The target is an Imm30 family immunity protein from Methylorubrum podarium.

Target sequence: MSGADRSAWDALRHEVERGGARPHVIDTLIGRLPDRRDAGATAALLSLLSDRAPYDEGMFSILHAAEAADDATYVAGLLESVETLTTAAPRWASIVLMRVLNHEGSRDALVRQVRAAPVAVKEAVRSLAERIDAASPEFRNRTAPVILAAG

Starting nanobody, numbered sequentially along its chain: EVQLVESGGGLVEAGGSLRLSCVASGLTSRIKAMAWFRQVPGQEREFVSHISKDGDSTYYADSVKGRFTISRDNAKNAMYLQMNELKPDDTAVYYCAAALDDDGITVFVEAFSFWGQGTQVTVSS

In silico complex, binder last:
């Protein structure tokens, strides 16, 4: 990663953590990031999600940027970040997982990848999926395969 | 910033009807979906019904399906819940909620960015 690339990431992180997490600023800073669609970039974006951010618009901008990766890559990034995300931003962790479950491609990728994940990652995914199942029984056909695979 | 204000709650006998209203003000153009939730003291908020921005997609909790109807009036930035055949189990504080994205997750409280203060509905037996 070049020094200019590192500066772009640092600016975004600073706006979210110490700035106002302002949606228009976040949109601008996302546009300055290098055009990378790997699991590491996805995990880095997801790690910026914060339950303390004052404007959901900015958080959705970050989430949409992470979701731009293909399903397999996005899910790999999610699994790299899910333990931290669940602890630091449980609301956004739930939103992220619900969105993955709601699309067949990303849900199938999650089922495939979580089987090989470390126990702590499986537990984080299972816990989030069980919360969704409890809150919305209609989602059971989407949560059940993931809960089983994380088991 | 979005503000939501509910109205139309009250006391009604079992079998009766009420119509709840929710008016949104502020930066409402970014709202993608609206919903009704309800809460009995000591319990978590329960999903009641959801409607998409354009009114094309509606969804109801099983417990209210066939009895409640959600609708929107986008010119007035308003959402309505027509509640028919009310039962004592429908007694709760009803909350209006608004979401900035509608990707199939609007049955879960976390999906909603803005909330009203609630209106009491009491159904006597």
């Amino acid at each position: 990663m070049s020094g200019a690339d590192r500066s772009a990431w640092d600016a975004l992180r600073h706006e979210v953590e110490r700035g106002g997490a302002r949606p228009h600023v976040i949109d601008t800073l996302i546009g300055r990031l290098p055009d990378r669609r790997d699991a590491g970039a996805t995990a880095a974006l997801l790690s910026l999600l914060s339950d303390r951010a004052p404007y959901d618009e900015g958080m959705f901008s970050i989430l949409h940027a992470a979701e731009a990766a293909d399903d397999a890559t996005y899910v790999a990034g999610l699994l790299e970040s899910v333990e931290t995300l669940t602890t630091a931003a449980p609301r956004w962790a739930s939103i992220v997982l619900m969105r993955v479950l709601n699309h067949e491609g990303s849900r199938d990728a999650l089922v495939r990848q979580v089987r090989a994940a470390p126990v702590a990652v499986k537990e984080a995914v299972r816990s989030l999926a069980e919360r969704i199942d409890a809150a919305s029984p209609e989602f059971r056909n989407r949560t059940a395969p993931v809960i089983l695979a994380a088991g | 910033e979005v503000q939501l204000v509910e109205s139309g709650g009250g006391l009604v006998e079992a079998g009766g009807s009420l119509r709840l209203s929710c008016v949104a003000s502020g930066l409402t153009s970014r709202i993608k979906a609206m919903a009704w939730f309800r809460q009995v003291p000591g319990q978590e908020r329960e999903f009641v019904s959801h409607i998409s921005k354009d009114g094309d997609s509606t969804y109801y909790a099983d417990s209210v399906k066939g009895r409640f109807t959600i609708s929107r009036d986008n010119a007035k930035n308003a959402m309505y819940l027509q509640m028919n055949e009310l039962k004592p189990d429908d007694t709760a504080v009803y909350y209006c909620a608004a979401a900035l994205d509608d990707d199939g997750i609007t049955v879960f409280v976390e999906a909603f960015s803005f909330w009203g203060q609630g209106t009491q509905v009491t159904v006597s037996s």

All structures and binding effects described here are computed predictions, not measurements.

## Round 1: position 111

What happens when the binder's Ala111, a CDR3 residue with no steady target contact, becomes Trp?

Result: The predicted effect is neutral, so the starting design remains the parent. Trp111 packs against the target's Ile95, Met98 and Arg99, but the binder's Phe112 loses its backbone hydrogen bond to target Arg91. Gain and loss may cancel.

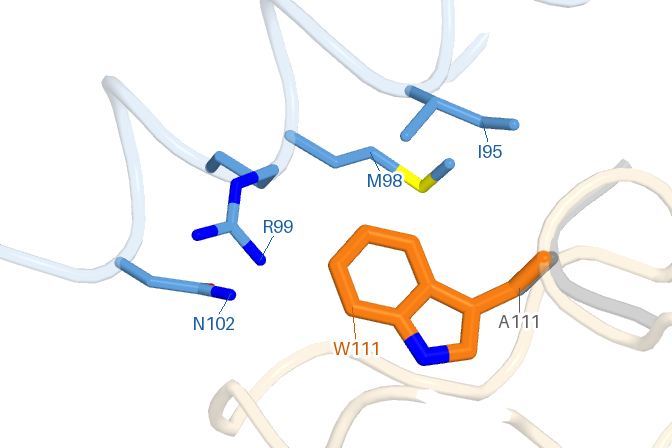
Ala111 to Trp near Ile95, Met98 and Arg99, with the old side chain gray, the new one orange and target residues blue. Throughout, dashed lines are the polar contacts of just the one model drawn; the text goes by what most predictions agree on, which may be fewer bonds.

## Round 2: positions 107 and 111

How does CDR3 take Val107 to Asn with Ala111 to Asn? Val107 only grazes the target's Ser136, and Ala111 has no steady partner.

Result: The predicted effect is strongly negative, with no reliable pose. Polar amides may suit the surface around target Ile95, Met98 and Phe139 poorly, though either replacement could be responsible.

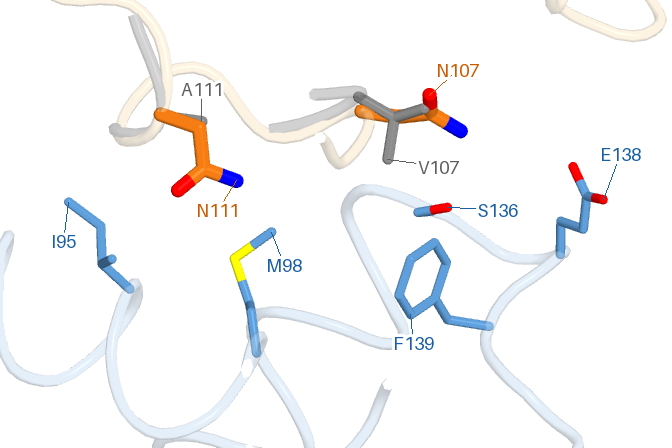
Val107 to Asn and Ala111 to Asn, overlaid on the parent's pose near target Ile95, Met98 and Ser136.

## Round 3: positions 100 and 103

What about Leu100 to Pro and Asp103 to Lys, both in CDR3? Leu100 rests on the target's Asp56, Glu57 and Phe60. Asp103 forms a salt bridge with target Arg99 and hydrogen bonds with Asn102 and His103.

Result: The predicted effect is positive, and this pair becomes the parent. Pro100 keeps leucine's partners, while Lys103 trades the polar network for packing on target His64. The binder's Ile105 gains a backbone hydrogen bond to target Asn102, and Phe112 loses its own to Arg91. Proline may stiffen the loop, but the contacts do not explain the gain.

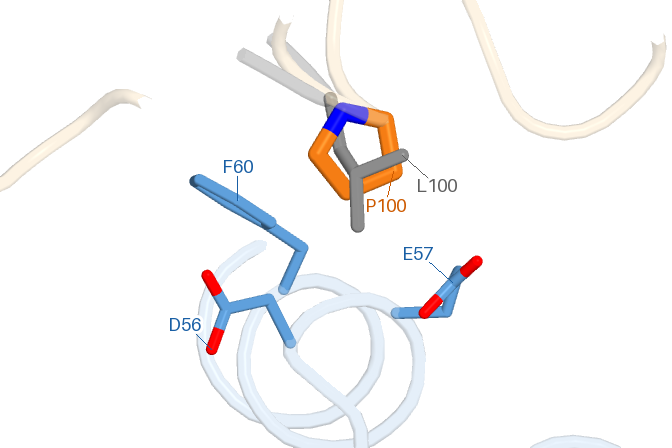
Leu100 to Pro beside target Asp56, Glu57 and Phe60.

## Round 4: position 100

Can His stand in for the binder's Pro100, which lies against target Asp56, Glu57 and Phe60?

Result: Here the predicted effect is large and negative, and no dependable pose emerges. A site that accepts leucine and proline probably prefers an aliphatic side chain to a polar ring.

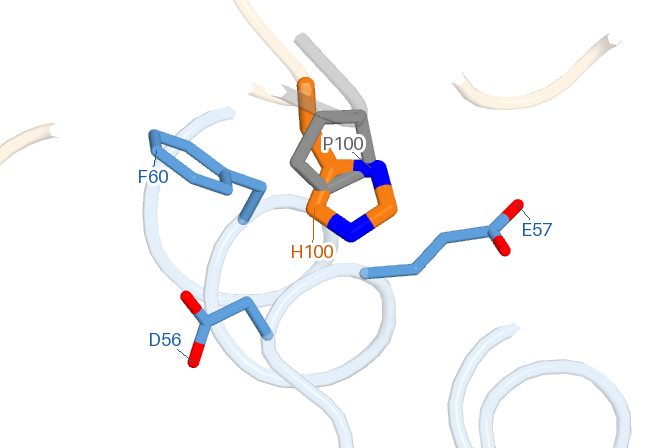
Pro100 to His beside target Asp56, Glu57 and Phe60.

## Round 5: positions 107 and 111

What do the charges of Val107 to Arg and Ala111 to Asp do? In this parent, Val107 packs on the target's Phe139, and Ala111 brushes Phe60, Arg91 and Ile95.

Result: The complex cannot be placed with confidence, and the predicted effect is strongly negative. As in round 2, polar groups near hydrophobic surface are a plausible cause.

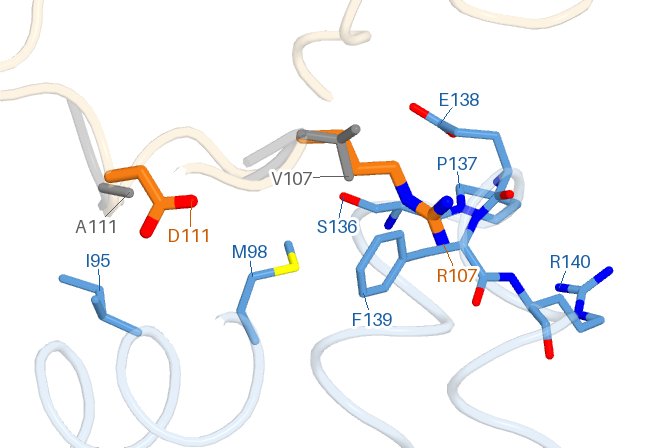
Val107 to Arg and Ala111 to Asp, overlaid on the parent's pose near target Ile95, Met98 and Phe139.

## Round 6: positions 59 and 106

How do Tyr59 to Phe in CDR2 and Thr106 to Tyr in CDR3 fare? Tyr59 currently has no steady contact, and Thr106 skims the target's Met98 and Asn102.

Result: The predicted effect is positive, and both replacements enter the parent. Phe59 packs on target Glu138 and Phe139. Tyr106 reaches target Phe60 and Arg99, hydrogen bonding to the latter, and the binder's Val107 settles against Ser136. Both rings plausibly bury more surface, but their shares cannot be separated.

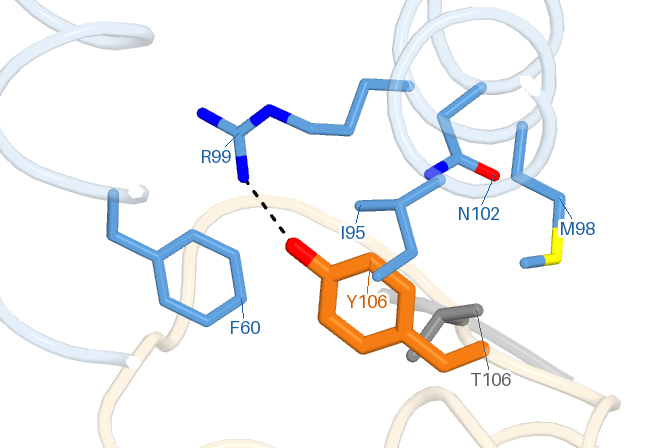
Thr106 to Tyr near target Phe60, Met98, Arg99 and Asn102.

## Round 7: positions 101 and 108

What follows from Asp101 to Tyr with Phe108 to Ile in CDR3? Asp101 touches the target's Phe60, hydrogen bonds to His64 and pairs with Arg99. Phe108 covers target Ser94, Met98, Arg131, Ile132 and Ala135.

Result: The predicted effect is neutral, and the parent stays. Tyr101 keeps only Phe60, Ile108 keeps Ser94, Met98 and Ile132, and the binder's Tyr106 leaves Phe60. Hydrophobic packing may suffice, but the contacts do not show why these losses cost so little.

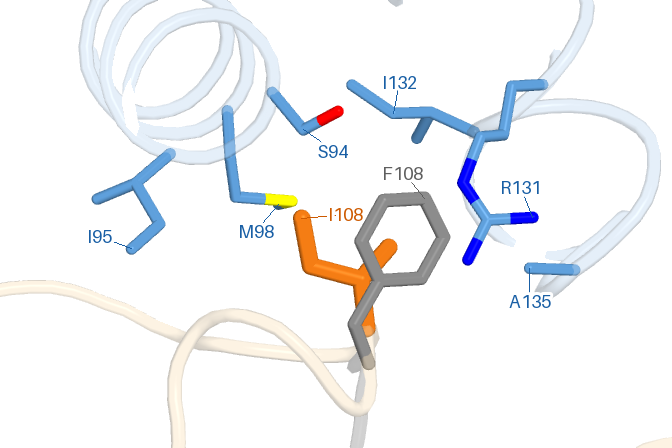
Phe108 to Ile among target Ser94, Met98, Ile132 and Ala135.

## Round 8: positions 108 and 110

And if the binder takes Phe108 to His with Glu110 to Ser? Phe108 occupies the patch around target Met98 and Ile132, while Glu110 packs on Arg91 and makes a backbone hydrogen bond with it.

Result: This pair has a negative predicted effect. His108 reaches only Met98 and Ala135, and Ser110 keeps the hydrogen bond without the packing. Thinner coverage at either site could be the reason.

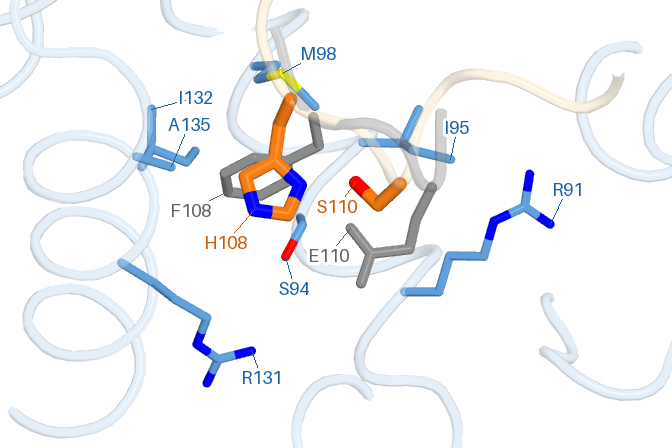
Phe108 to His and Glu110 to Ser near target Arg91, Met98 and Ile132.

## Round 9: position 30

Arg30, in CDR1, forms a salt bridge with the target's Glu57. What does Arg30 to Ser do?

Result: The predicted effect is negative. Ser30 hardly reaches Glu57, and the binder's Tyr106 comes off target Phe60. Arginine's long, charged side chain seems to matter.

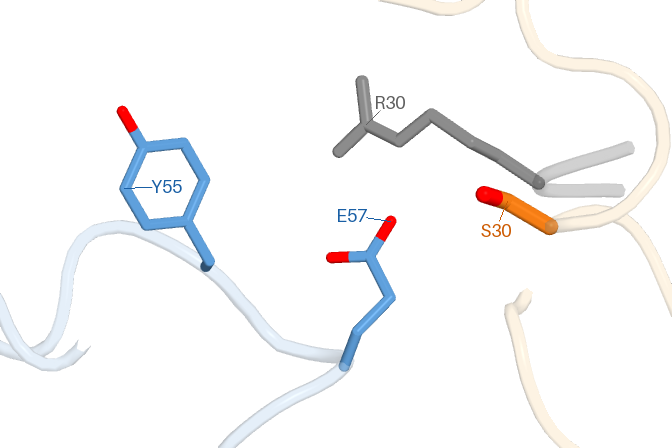
Arg30 to Ser near target Tyr55 and Glu57.

## Round 10: position 30

Is Arg30 to Lys any different, given the same salt bridge to target Glu57 in the parent?

Result: Again the predicted effect is negative. Lys30 keeps the bridge and packs on Glu57, and the binder's Lys103 gains target Arg99, though Tyr106 again leaves Phe60. Charge alone appears insufficient, so arginine's reach or flat guanidinium group may count.

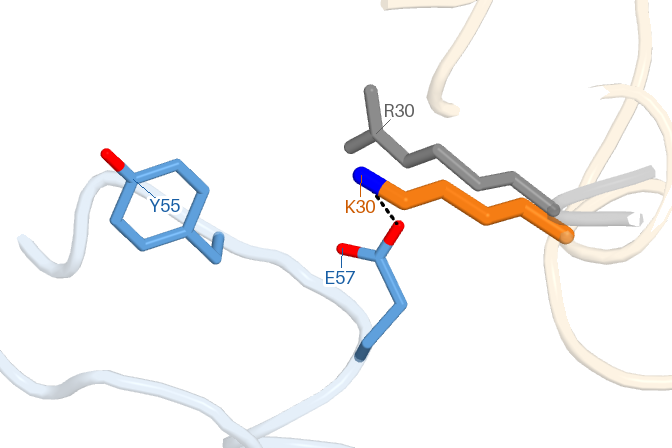
Arg30 to Lys near target Tyr55 and Glu57.

## Round 11: positions 108 and 113

What comes of Phe108 to Arg with Ser113 to His in CDR3? Phe108 sits on the target's Met98 and Ile132 patch, and Ser113 hydrogen bonds to Asp56.

Result: The predicted effect is sharply negative, leaving no trustworthy pose. Arg108 would bring charge onto a largely nonpolar patch bordered by target Arg131, and His113 may be too bulky for serine's place.

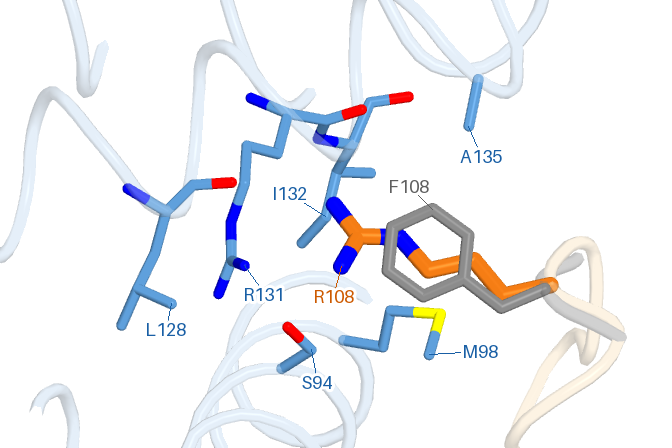
Phe108 to Arg, overlaid on the parent's pose near target Met98, Arg131 and Ile132.

## Round 12: positions 59 and 114

How do two acids, Phe59 to Glu and Phe114 to Asp, behave? Phe59 packs on target Glu138 and Phe139, and Phe114, in CDR3, lightly touches Glu57.

Result: The predicted effect is negative, and the pose shifts. Glu59 has no steady contact, Asp114 lies near the like-charged Glu57, and the binder's Pro100 loses target Asp56 and Glu57. Repulsion and lost aromatic packing are both likely contributors.

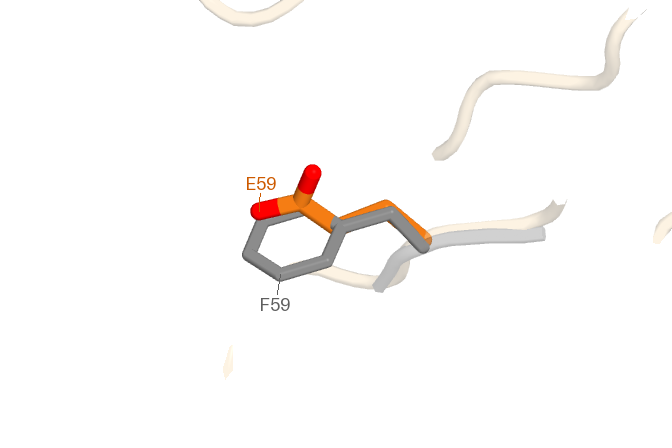
Phe59 to Glu, with the old binder overlaid on the new pose and no target residue close enough to draw.

## Round 13: positions 111 and 113

Consider Ala111 to Glu with Ser113 to Thr. Ala111 now packs on target Ile95, and Ser113 hydrogen bonds to Asp56. Which way does the prediction move?

Result: The predicted effect is negative. Glu111 gains target Phe60 and a salt bridge with Arg99, but Thr113 loses Asp56. The pose moves, drawing the binder's Pro100 off Asp56 and Glu57. The new bridge apparently cannot repay those losses.

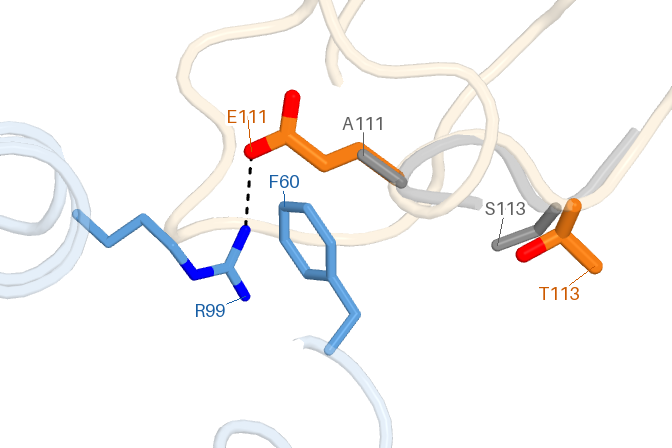
Ala111 to Glu and Ser113 to Thr near target Phe60 and Arg99, with the old binder overlaid on the new pose.

## Round 14: position 100

What does Pro100 to Ile do where the binder meets target Asp56, Glu57 and Phe60?

Result: The predicted effect is positive, making this the parent. Ile100 packs on Glu57 and Phe60 in a shifted pose. The binder's Arg30 gains packing on Glu57, and Asp102 bridges to target Arg99, although Lys103 nears that same positive charge. Target Phe139, His64 and Phe60 lose their contacts with Phe59, Asp101 and Tyr106, respectively. Isoleucine fits the apparent aliphatic preference and may let the loop settle better.

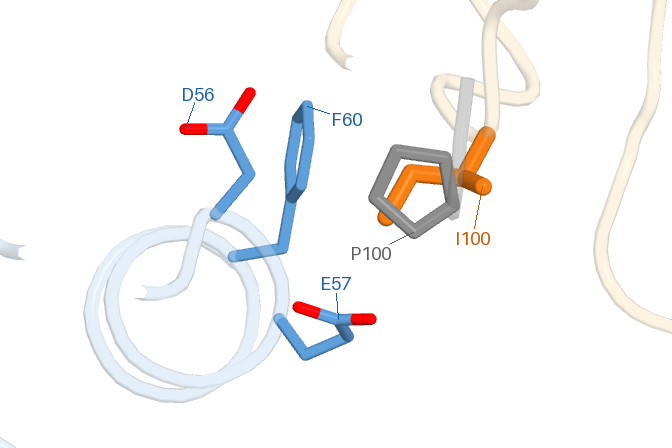
Pro100 to Ile beside target Asp56, Glu57 and Phe60.

## Round 15: positions 101 and 107

How does the binder respond to Asp101 to Ser with Val107 to Ile? Asp101 packs on target Phe60 and forms a salt bridge with Arg99, while Val107 lies against Ser136 and Phe139.

Result: No credible pose is found, and the predicted effect is heavily negative. Round 7 tolerated losing the bridge, so serine's small size or crowding by isoleucine may matter more than charge.

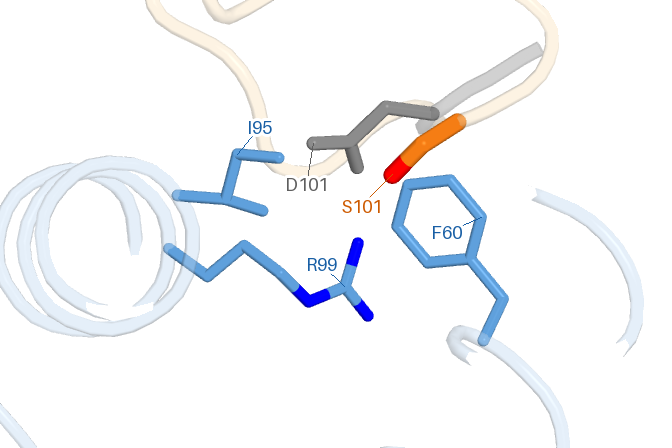
Asp101 to Ser, overlaid on the parent's pose near target Phe60, Ile95 and Arg99.

## Round 16: positions 59 and 114

What about Phe59 to Leu with Phe114 to Val? Phe59 packs on target Glu138, and Phe114 just grazes Glu57.

Result: The predicted effect is strongly negative, with the pose uncertain. Such sparse contacts explain little, but either ring may support the binder's own loops.

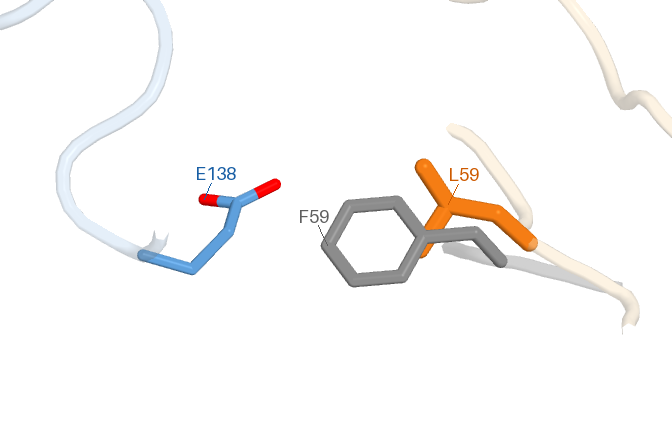
Phe59 to Leu beside target Glu138.

## What the target wants

The best design comes from round 14 and carries Tyr59 to Phe, Leu100 to Ile, Asp103 to Lys and Thr106 to Tyr. Its modelled interface is confident, and its predicted gain over the start is large.

Final sequence: EVQLVESGGGLVEAGGSLRLSCVASGLTSRIKAMAWFRQVPGQEREFVSHISKDGDSTFYADSVKGRFTISRDNAKNAMYLQMNELKPDDTAVYYCAAAIDDKGIYVFVEAFSFWGQGTQVTVSS

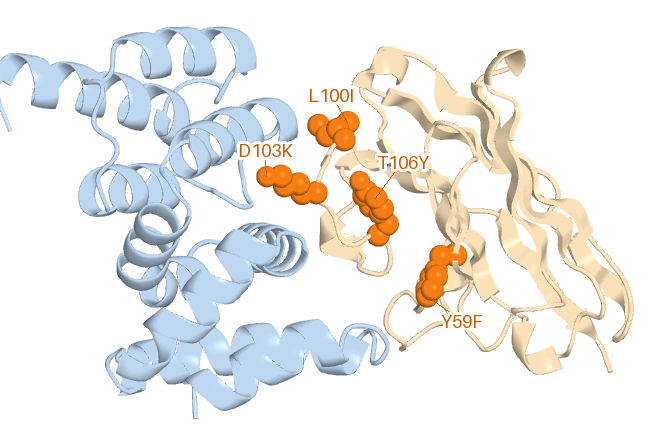
The final complex, with the target pale blue, the binder pale orange and side chains that differ from the start as orange spheres.

The predictions favor an interface carried mainly by CDR3. Binder position 100 wants an aliphatic side chain against target Glu57 and Phe60, with Ile the best tried. Binder Ile105, Val107 and Phe108 supply hydrophobic cover for target Met98, Ile132, Ala135 and Phe139. Around them, binder Asp101 and Asp102 pair with target Arg99, Glu110 and Phe112 make backbone hydrogen bonds to Arg91, and the small Ser113 bonds to Asp56.

The predictions also favor keeping the binder's Arg30 beside target Glu57, and aromatic rings at 59 and 114. Lys103 and Tyr106 each arrived in a pair, so their own value is uncertain, and Tyr106 has no steady contact in the final model.

Avoid His at binder position 100 and Ser or Lys at 30. On the weaker evidence of paired replacements, also avoid polar or charged side chains at 107, 108 and 111, and acids facing the target's Glu57 or Glu138.